The target was protoporphyrinogen IX dehydrogenase [quinone] from Pseudomonadota.

Target sequence: MAQKILFLYSTVDGHTRKICERLRQVIEREGHRVTVLSLEENPCVDLEAFDKIVIGASIRYGKYRPQVIQFINANARTLQRKPSAFFSVNVVARKPGKNGPQTNPYVRKMLKQISWRPARLAVFAGKIDYPRYGFWDRAIIRFIMWLTQGPTDPKTVVEFTDWQQVEAFGRVVSAM

Starting binder sequence: DDDDDEDVEDITDAVEEYDFDPGEDGDLNFDIKLLKKVIKHVKKAYRKGKHSKRLDAIAKIAEALFAQLKAL

The two are predicted to dock like this:
Amino acid sequence: MAQKILFLYSTVDGHTRKICERLRQVIEREGHRVTVLSLEENPCVDLEAFDKIVIGASIRYGKYRPQVIQFINANARTLQRKPSAFFSVNVVARKPGKNGPQTNPYVRKMLKQISWRPARLAVFAGKIDYPRYGFWDRAIIRFIMWLTQGPTDPKTVVEFTDWQQVEAFGRVVSAM
Amino acid sequence: DDDDDEDVEDITDAVEEYDFDPGEDGDLNFDIKLLKKVIKHVKKAYRKGKHSKRLDAIAKIAEALFAQLKAL
């Protein structure tokens, strides 16, 4: 049965949007209609018009952007009533011990700040794109990567994202 | 040696709670807070009598970066 599915995302480097577009492709192959909107644009959207709602957010400087938390809490009753999912995008999720919703520190922190309990949770690893960073961000990330035995070459661009995991989540959203 | 690995893992866990995922704009205040947290954890390990070449290297790099950022 064809359904209307809303994706709302918050992104820092565009990677969360890229994940949303891959999820759209999977879900639309299942015969559903997907609308993708950015929370940064303060969309005027009627959540009641959609059968399912998915919120995806990346981390900026250790936190979700305030508008993500504010939107969730302002709409918590609708999100809780409808089939709904949340996914997080962060570089920590590259690590096996932190790549699930119960072990990822940012998902755990977010759940303490909101009253919505998504029916489905996912965590996807992000990327490192050193050429895009400012000097000090690059230096600090190189230090963090050195500390965690990750890539430190300042020309490195690497996606840690498991795209098969992303596509599997798209099928979960279709079936929920 | 195993003790040193546990102290370094505590530092990496503390750093990764901040998950440095930068946007187009840098945030020097965040960078400074992160470096302070690393230095604090190394000092905790030193107060417990823990020492290693790796902890010293972490502290040296973090303090050098911190000094550079504070000079801005």
């Amino acid at each position: 049965m064809a359904q209307k599915i809303l994706f709302l995302y918050s992104t820092v480097d565009g990677h969360t949007r890229k994940i949303c577009e891959r999820l759209r492709q999977v879900i639309e192959r299942e015969g559903h209609r997907v609308t993708v909107l950015s929370l940064e644009e303060n969309p005027c959207v009627d959540l009641e018009a959609f059968d399912k709602i998915v919120i995806g957010a990346s981390i900026r400087y250790g936190k979700y952007r305030p508008q993500v938390i504010q939107f969730i809490n302002a709409n918590a009753r609708t999100l809780q009533r409808k089939p709904s999912a949340f996914f997080s995008v962060n570089v920590v999720a590259r690590k096996p011990g932190k790549n699930g919703p119960q072990t990822n520190p940012y998902v755990r922190k977010m759940l303490k700040q909101i009253s919505w309990r998504p029916a489905r949770l996912a965590v996807f690893a992000g990327k490192i794109d050193y050429p895009r960073y400012g000097f000090w961000d690059r230096a600090i990330i190189r230090f963090i990567m050195w500390l965690t035995q990750g890539p430190t070459d300042p020309k490195t661009v690497v996606e840690f994202t498991d795209w098969q995991q992303v596509e599997a989540f798209g099928r979960v959203v279709s079936a929920m | 040696d195993d003790d040193d690995d546990e102290d370094v893992e505590d530092i990496t866990d503390a750093v990764e709670e901040y998950d440095f995922d930068p946007g187009e704009d840098g945030d020097l205040n965040f960078d400074i807070k992160l470096l302070k947290k690393v230095i604090k954890h190394v000092k905790k390990a030193y107060r417990k009598g823990k020492h290693s070449k790796r902890l010293d290297a972490i502290a040296k790099i973090a303090e050098a970066l911190f000094a550079q950022l504070k000079a801005l």

All structures, and the effects of every sequence change, were computed rather than measured.

In round 1, E17L in the binder's first helix was expected to leave affinity for the target intact. Glu17 had formed a backbone hydrogen bond to target Tyr106, whereas leucine rested against target Pro105. The exchange of a polar contact for a nonpolar one appeared to be even, and the starting design remained the parent sequence.

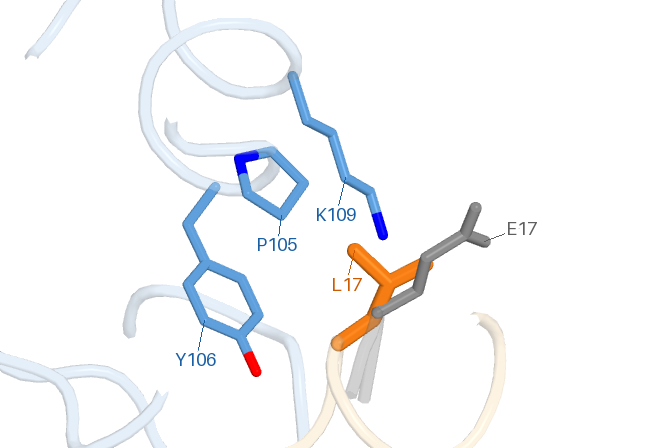
E17L near target Pro105, Tyr106 and Lys109, with the old side chain in gray, the new one in orange and target residues in blue. Here and below, any dashes link polar atoms that lie close in one sampled model; a bond that most other predictions lack is treated as absent in the text.

In round 2, the complex carrying F30P in the binder's second helix was predicted to be about as stable as that of the parent sequence. Proline lay against target Tyr61, as phenylalanine had, although binder Asp27 lost its hold on that tyrosine. An aromatic ring thus seemed dispensable here. Phe30 was retained.

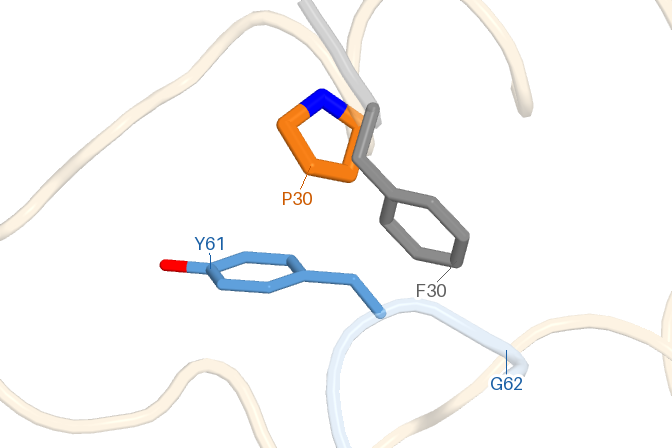
F30P beside target Tyr61 and Gly62.

In round 3, the predicted outcome of R54A for engagement of the target was a large loss. Arg54, in the binder's third helix, had donated a hydrogen bond to the backbone of target Leu147. Alanine cannot supply that bond, but the variant could not be placed reliably on the target, so the cause remained uncertain. The substitution was discarded.

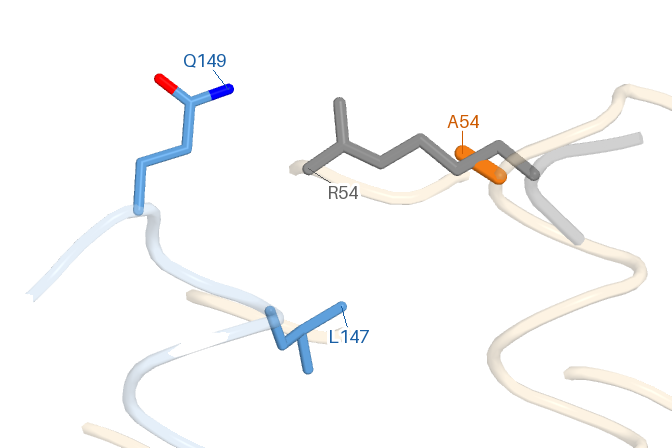
R54A laid onto the earlier design's pose, with target Leu147 and Gln149.

In round 4, R54N was predicted to make the binder bind much worse, and again no dependable pose emerged. Asparagine can donate hydrogen bonds but is far shorter than arginine, which suggested that polarity could not make up for lost reach toward target Leu147. Arg54 was kept.

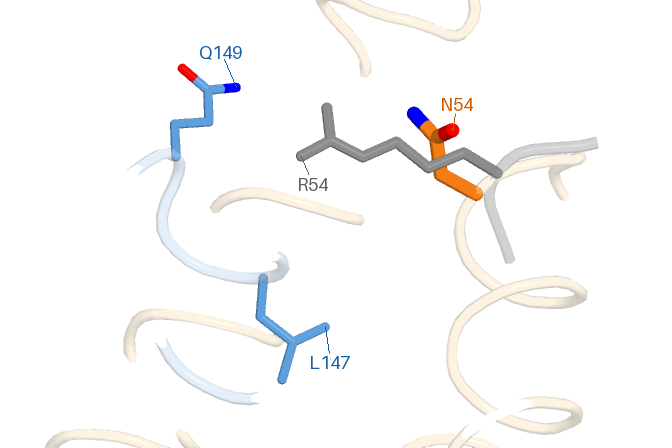
R54N near target Leu147 and Gln149.

In round 5, D19G was expected to raise affinity. Asp19, in the loop after the binder's first helix, had leaned on target Val92 and Tyr106 and made a backbone hydrogen bond to the latter. Glycine only grazed target Tyr61, Gly62 and Tyr106, so new contacts did not account for the gain. Its flexibility may have let the loop settle, and an unfavorable approach of binder Asp21 to target Asp13 also disappeared. The variant became the parent sequence.

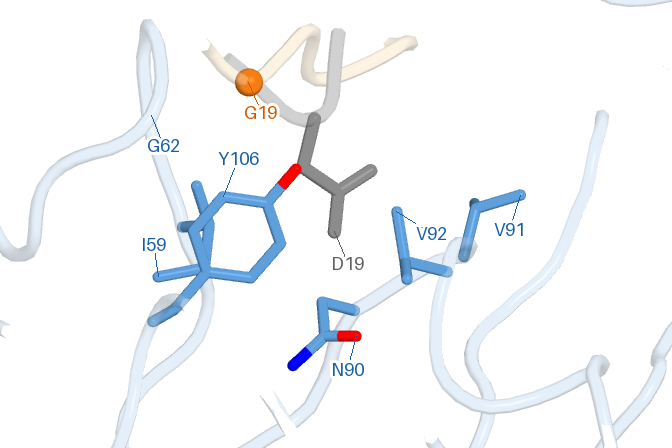
D19G with target Ile59, Gly62, Asn90, Val91, Val92 and Tyr106.

In round 6, the modelled complex carrying L69V appeared as stable as that of the parent sequence. Leu69, at the end of the binder's third helix, had touched target Trp136 and Ile140, and the shorter valine reached only Trp136. Contacts gained by the binder's loop, including those to target Arg132 and Tyr133, may have offset the difference. Leu69 stayed.

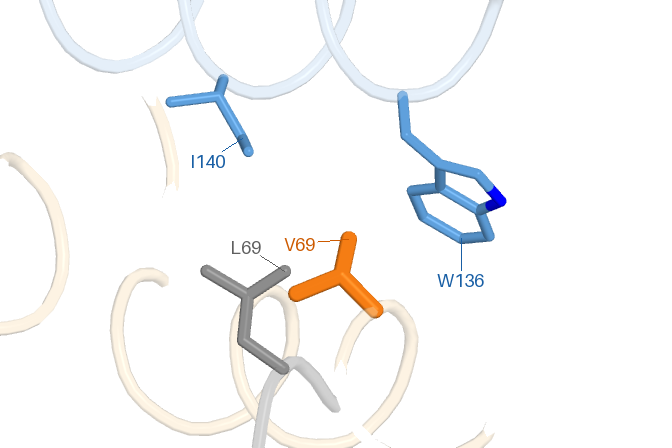
L69V with target Trp136 and Ile140.

In round 7, the predicted outcome of D31M was an improvement. Asp31, in the binder's second helix, had touched target Ile140 while holding its negative charge close to target Asp137. Methionine fitted against both residues and also reached target Trp136. Relief of charge repulsion and better coverage of a largely hydrophobic surface probably both contributed. D31M joined D19G in the parent sequence.

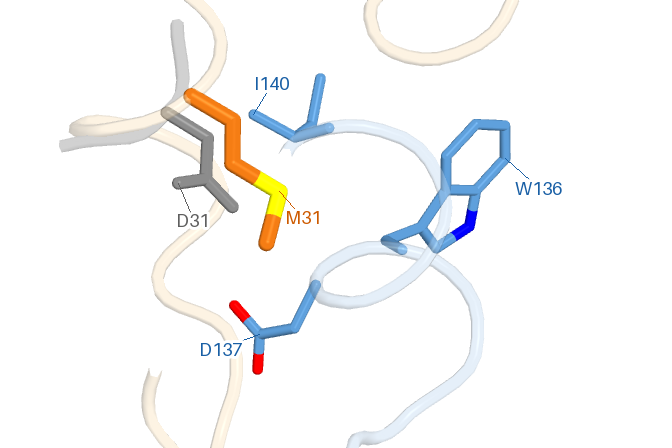
D31M with target Trp136, Asp137 and Ile140.

In round 8, I11V was predicted to make no appreciable difference to binding. Both side chains, in the binder's first helix, met target Leu147, which binder Val15 also reached in the variant. The slightly smaller branched side chain evidently sufficed, but it was not carried forward.

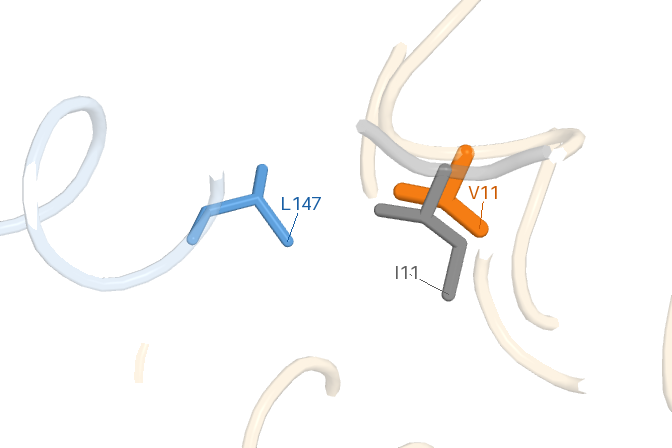
I11V beside target Leu147.

In round 9, A62P was expected to lower affinity sharply. Ala62 had sat against target Phe143 from the middle of the binder's third helix. Proline lacks the amide hydrogen that a helix needs and may have distorted this segment, although no trustworthy pose was available to show it. Ala62 was retained.

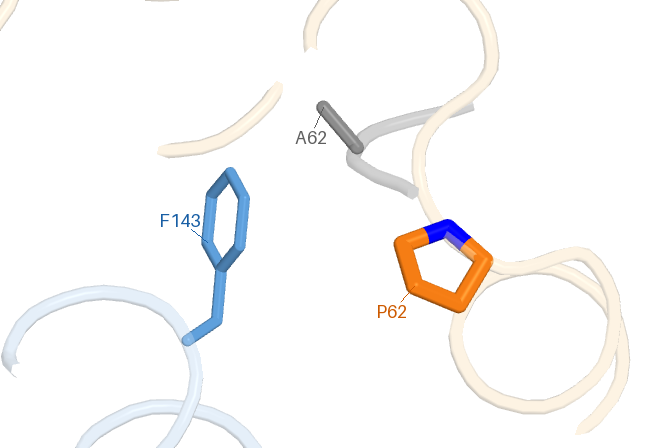
A62P laid onto the earlier design's pose, with target Phe143.

In round 10, the complex carrying R54M was computed to be about as stable as that of the parent sequence. By this stage binder Arg54 only brushed target Leu147, and methionine lay against target Trp146 instead. Together with the alanine and asparagine results, this suggested that length mattered more than charge, although those variants had been made in an earlier parent sequence. Arg54 remained.

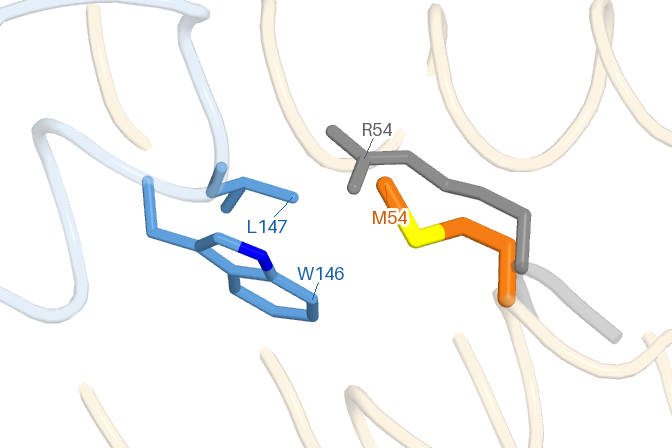
R54M with target Trp146 and Leu147.

In round 11, the predicted outcome of L34Y was a loss. Tyrosine contacted target Ile144 from the binder's second helix, just as leucine had. Binder Asp25 lost a backbone hydrogen bond to target Tyr61, but others formed to target Gly62 and Tyr106, so the contacts offered no clear explanation. The bulkier, hydroxyl-bearing ring may have suited this nonpolar site less well. Leu34 was kept.

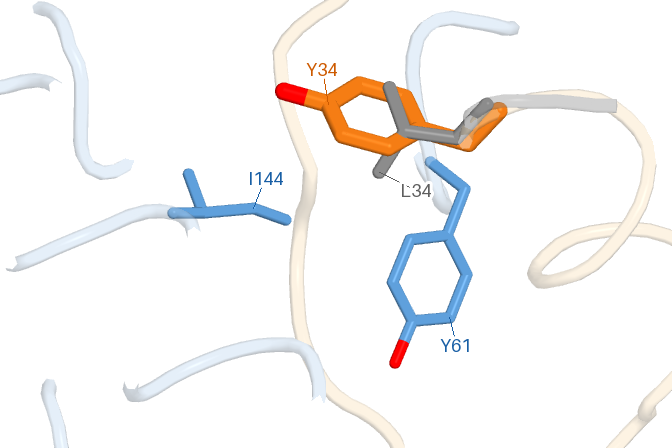
L34Y with target Tyr61 and Ile144, the old binder laid onto the new pose.

In round 12, D21E was predicted to make the binder bind much better. Asp21, in the binder's loop, had by then nestled against target Ile59, Asn90 and Val91 and accepted a hydrogen bond from the Val91 backbone. Glutamate preserved these contacts and also reached the backbone of target Val92. New hydrogen bonds ran from the binder's main chain at Glu21 to target Arg60, and at Gly19 to the backbone of target Tyr61 and Gly62. The extra methylene probably let the carboxylate reach its site while the loop aligned with the target's backbone. D21E entered the parent sequence.

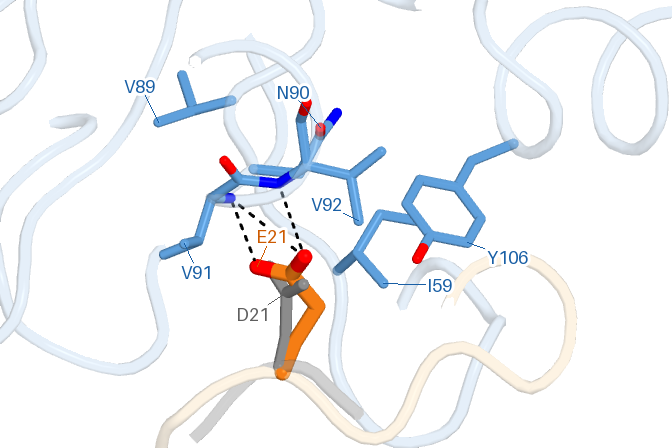
D21E with target Ile59, Val89, Asn90, Val91, Val92 and Tyr106.

In round 13, F20L was expected to reduce affinity greatly. Phe20, in the same binder loop, had spanned target Tyr61, Asp137, Ile140, Ile141 and Ile144 and shared a main-chain hydrogen bond with Tyr61. Leucine lost that bond and no longer reached Asp137 or Ile140. The hydrogen bonds from binder Gly19 to target Tyr61 and from binder Glu21 to target Arg60 also vanished. The ring therefore seemed both to fill a hydrophobic pocket and to position the loop, and Phe20 was retained.

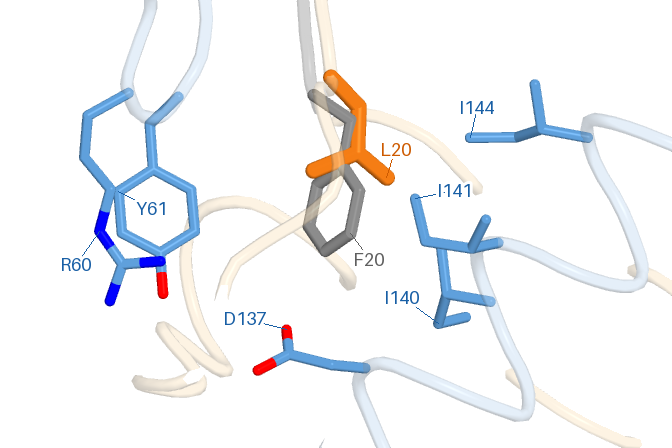
F20L with target Arg60, Tyr61, Asp137, Ile140, Ile141 and Ile144.

In round 14, the modelled complex carrying E16D appeared as stable as that of the parent sequence. Like glutamate, aspartate in the binder's first helix formed salt bridges with target Lys95 and Lys98, touched target Val92 and made a backbone hydrogen bond to target Tyr106. The flexible lysines presumably accommodated either length. Binder Glu21 lost its bond to target Val92, suggesting that this bond alone had not produced the gain in round 12. Glu16 stayed.

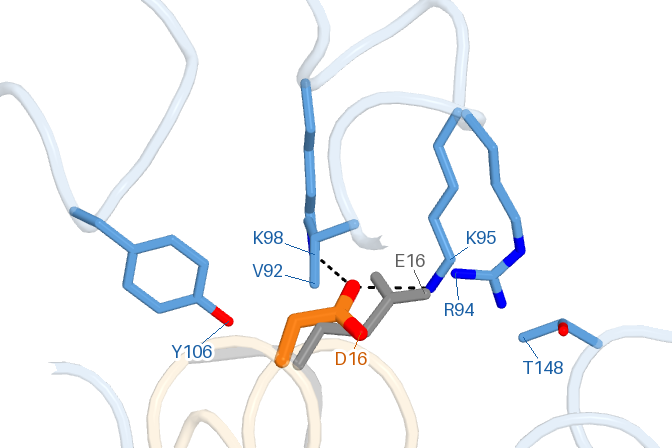
E16D with target Val92, Arg94, Lys95, Lys98, Tyr106 and Thr148.

In round 15, the predicted outcome of L28G was a loss. Leu28, at the start of the binder's second helix, had rested on target Trp136, whereas glycine made no lasting contact with the target. Removing this nonpolar cover, and perhaps loosening the helix, likely explained the decline. The substitution was discarded.

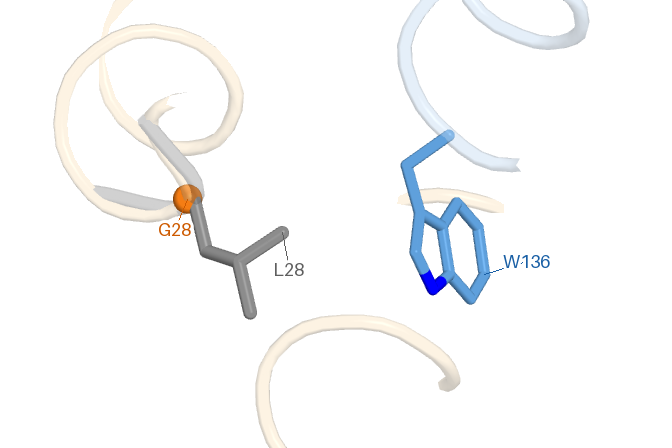
L28G beside target Trp136.

The best design carried D19G+D21E+D31M. It was predicted to bind far better than the starting design, with a confidently modelled interface.

Final binder sequence: DDDDDEDVEDITDAVEEYGFEPGEDGDLNFMIKLLKKVIKHVKKAYRKGKHSKRLDAIAKIAEALFAQLKAL

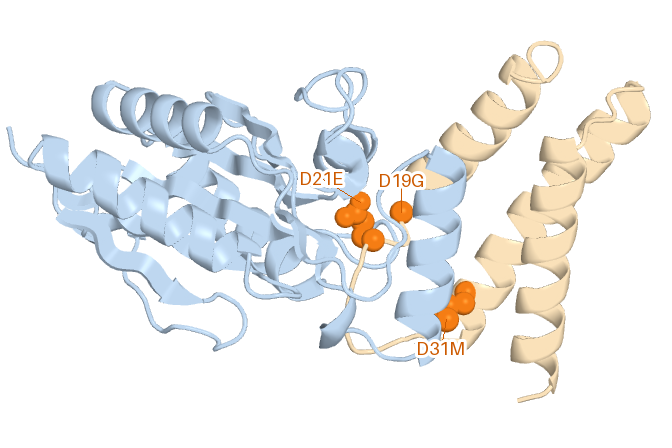
The whole final complex, with the target in pale blue, the binder in pale orange and side chains that differ from the start as orange spheres.

Overall, the predictions favored a binder loop fitted closely against target Arg60, Tyr61 and Gly62. This called for flexible glycine at binder position 19, a phenylalanine at 20 filling the pocket between target Tyr61 and the Asp137–Ile144 stretch, and a glutamate at 21 reaching the target backbone around Val91. They also favored nonpolar cover of target Trp136, Ile140, Phe143, Ile144, Trp146 and Leu147. Binder Leu28, Met31 and Leu34 supplied part of it, alongside Ala62 and largely untested neighbors such as Leu35, Ile58, Ile61 and Leu65. Either acidic residue served at binder position 16, opposite target Lys95 and Lys98, and a long side chain appeared preferable at 54. Binder positions 11, 17, 30 and 69 tolerated the substitutions tried. The predictions disfavored a negative charge at binder position 31 beside target Asp137, smaller side chains at 20 and 28, alanine or asparagine at 54, tyrosine at 34 and a mid-helix proline at 62.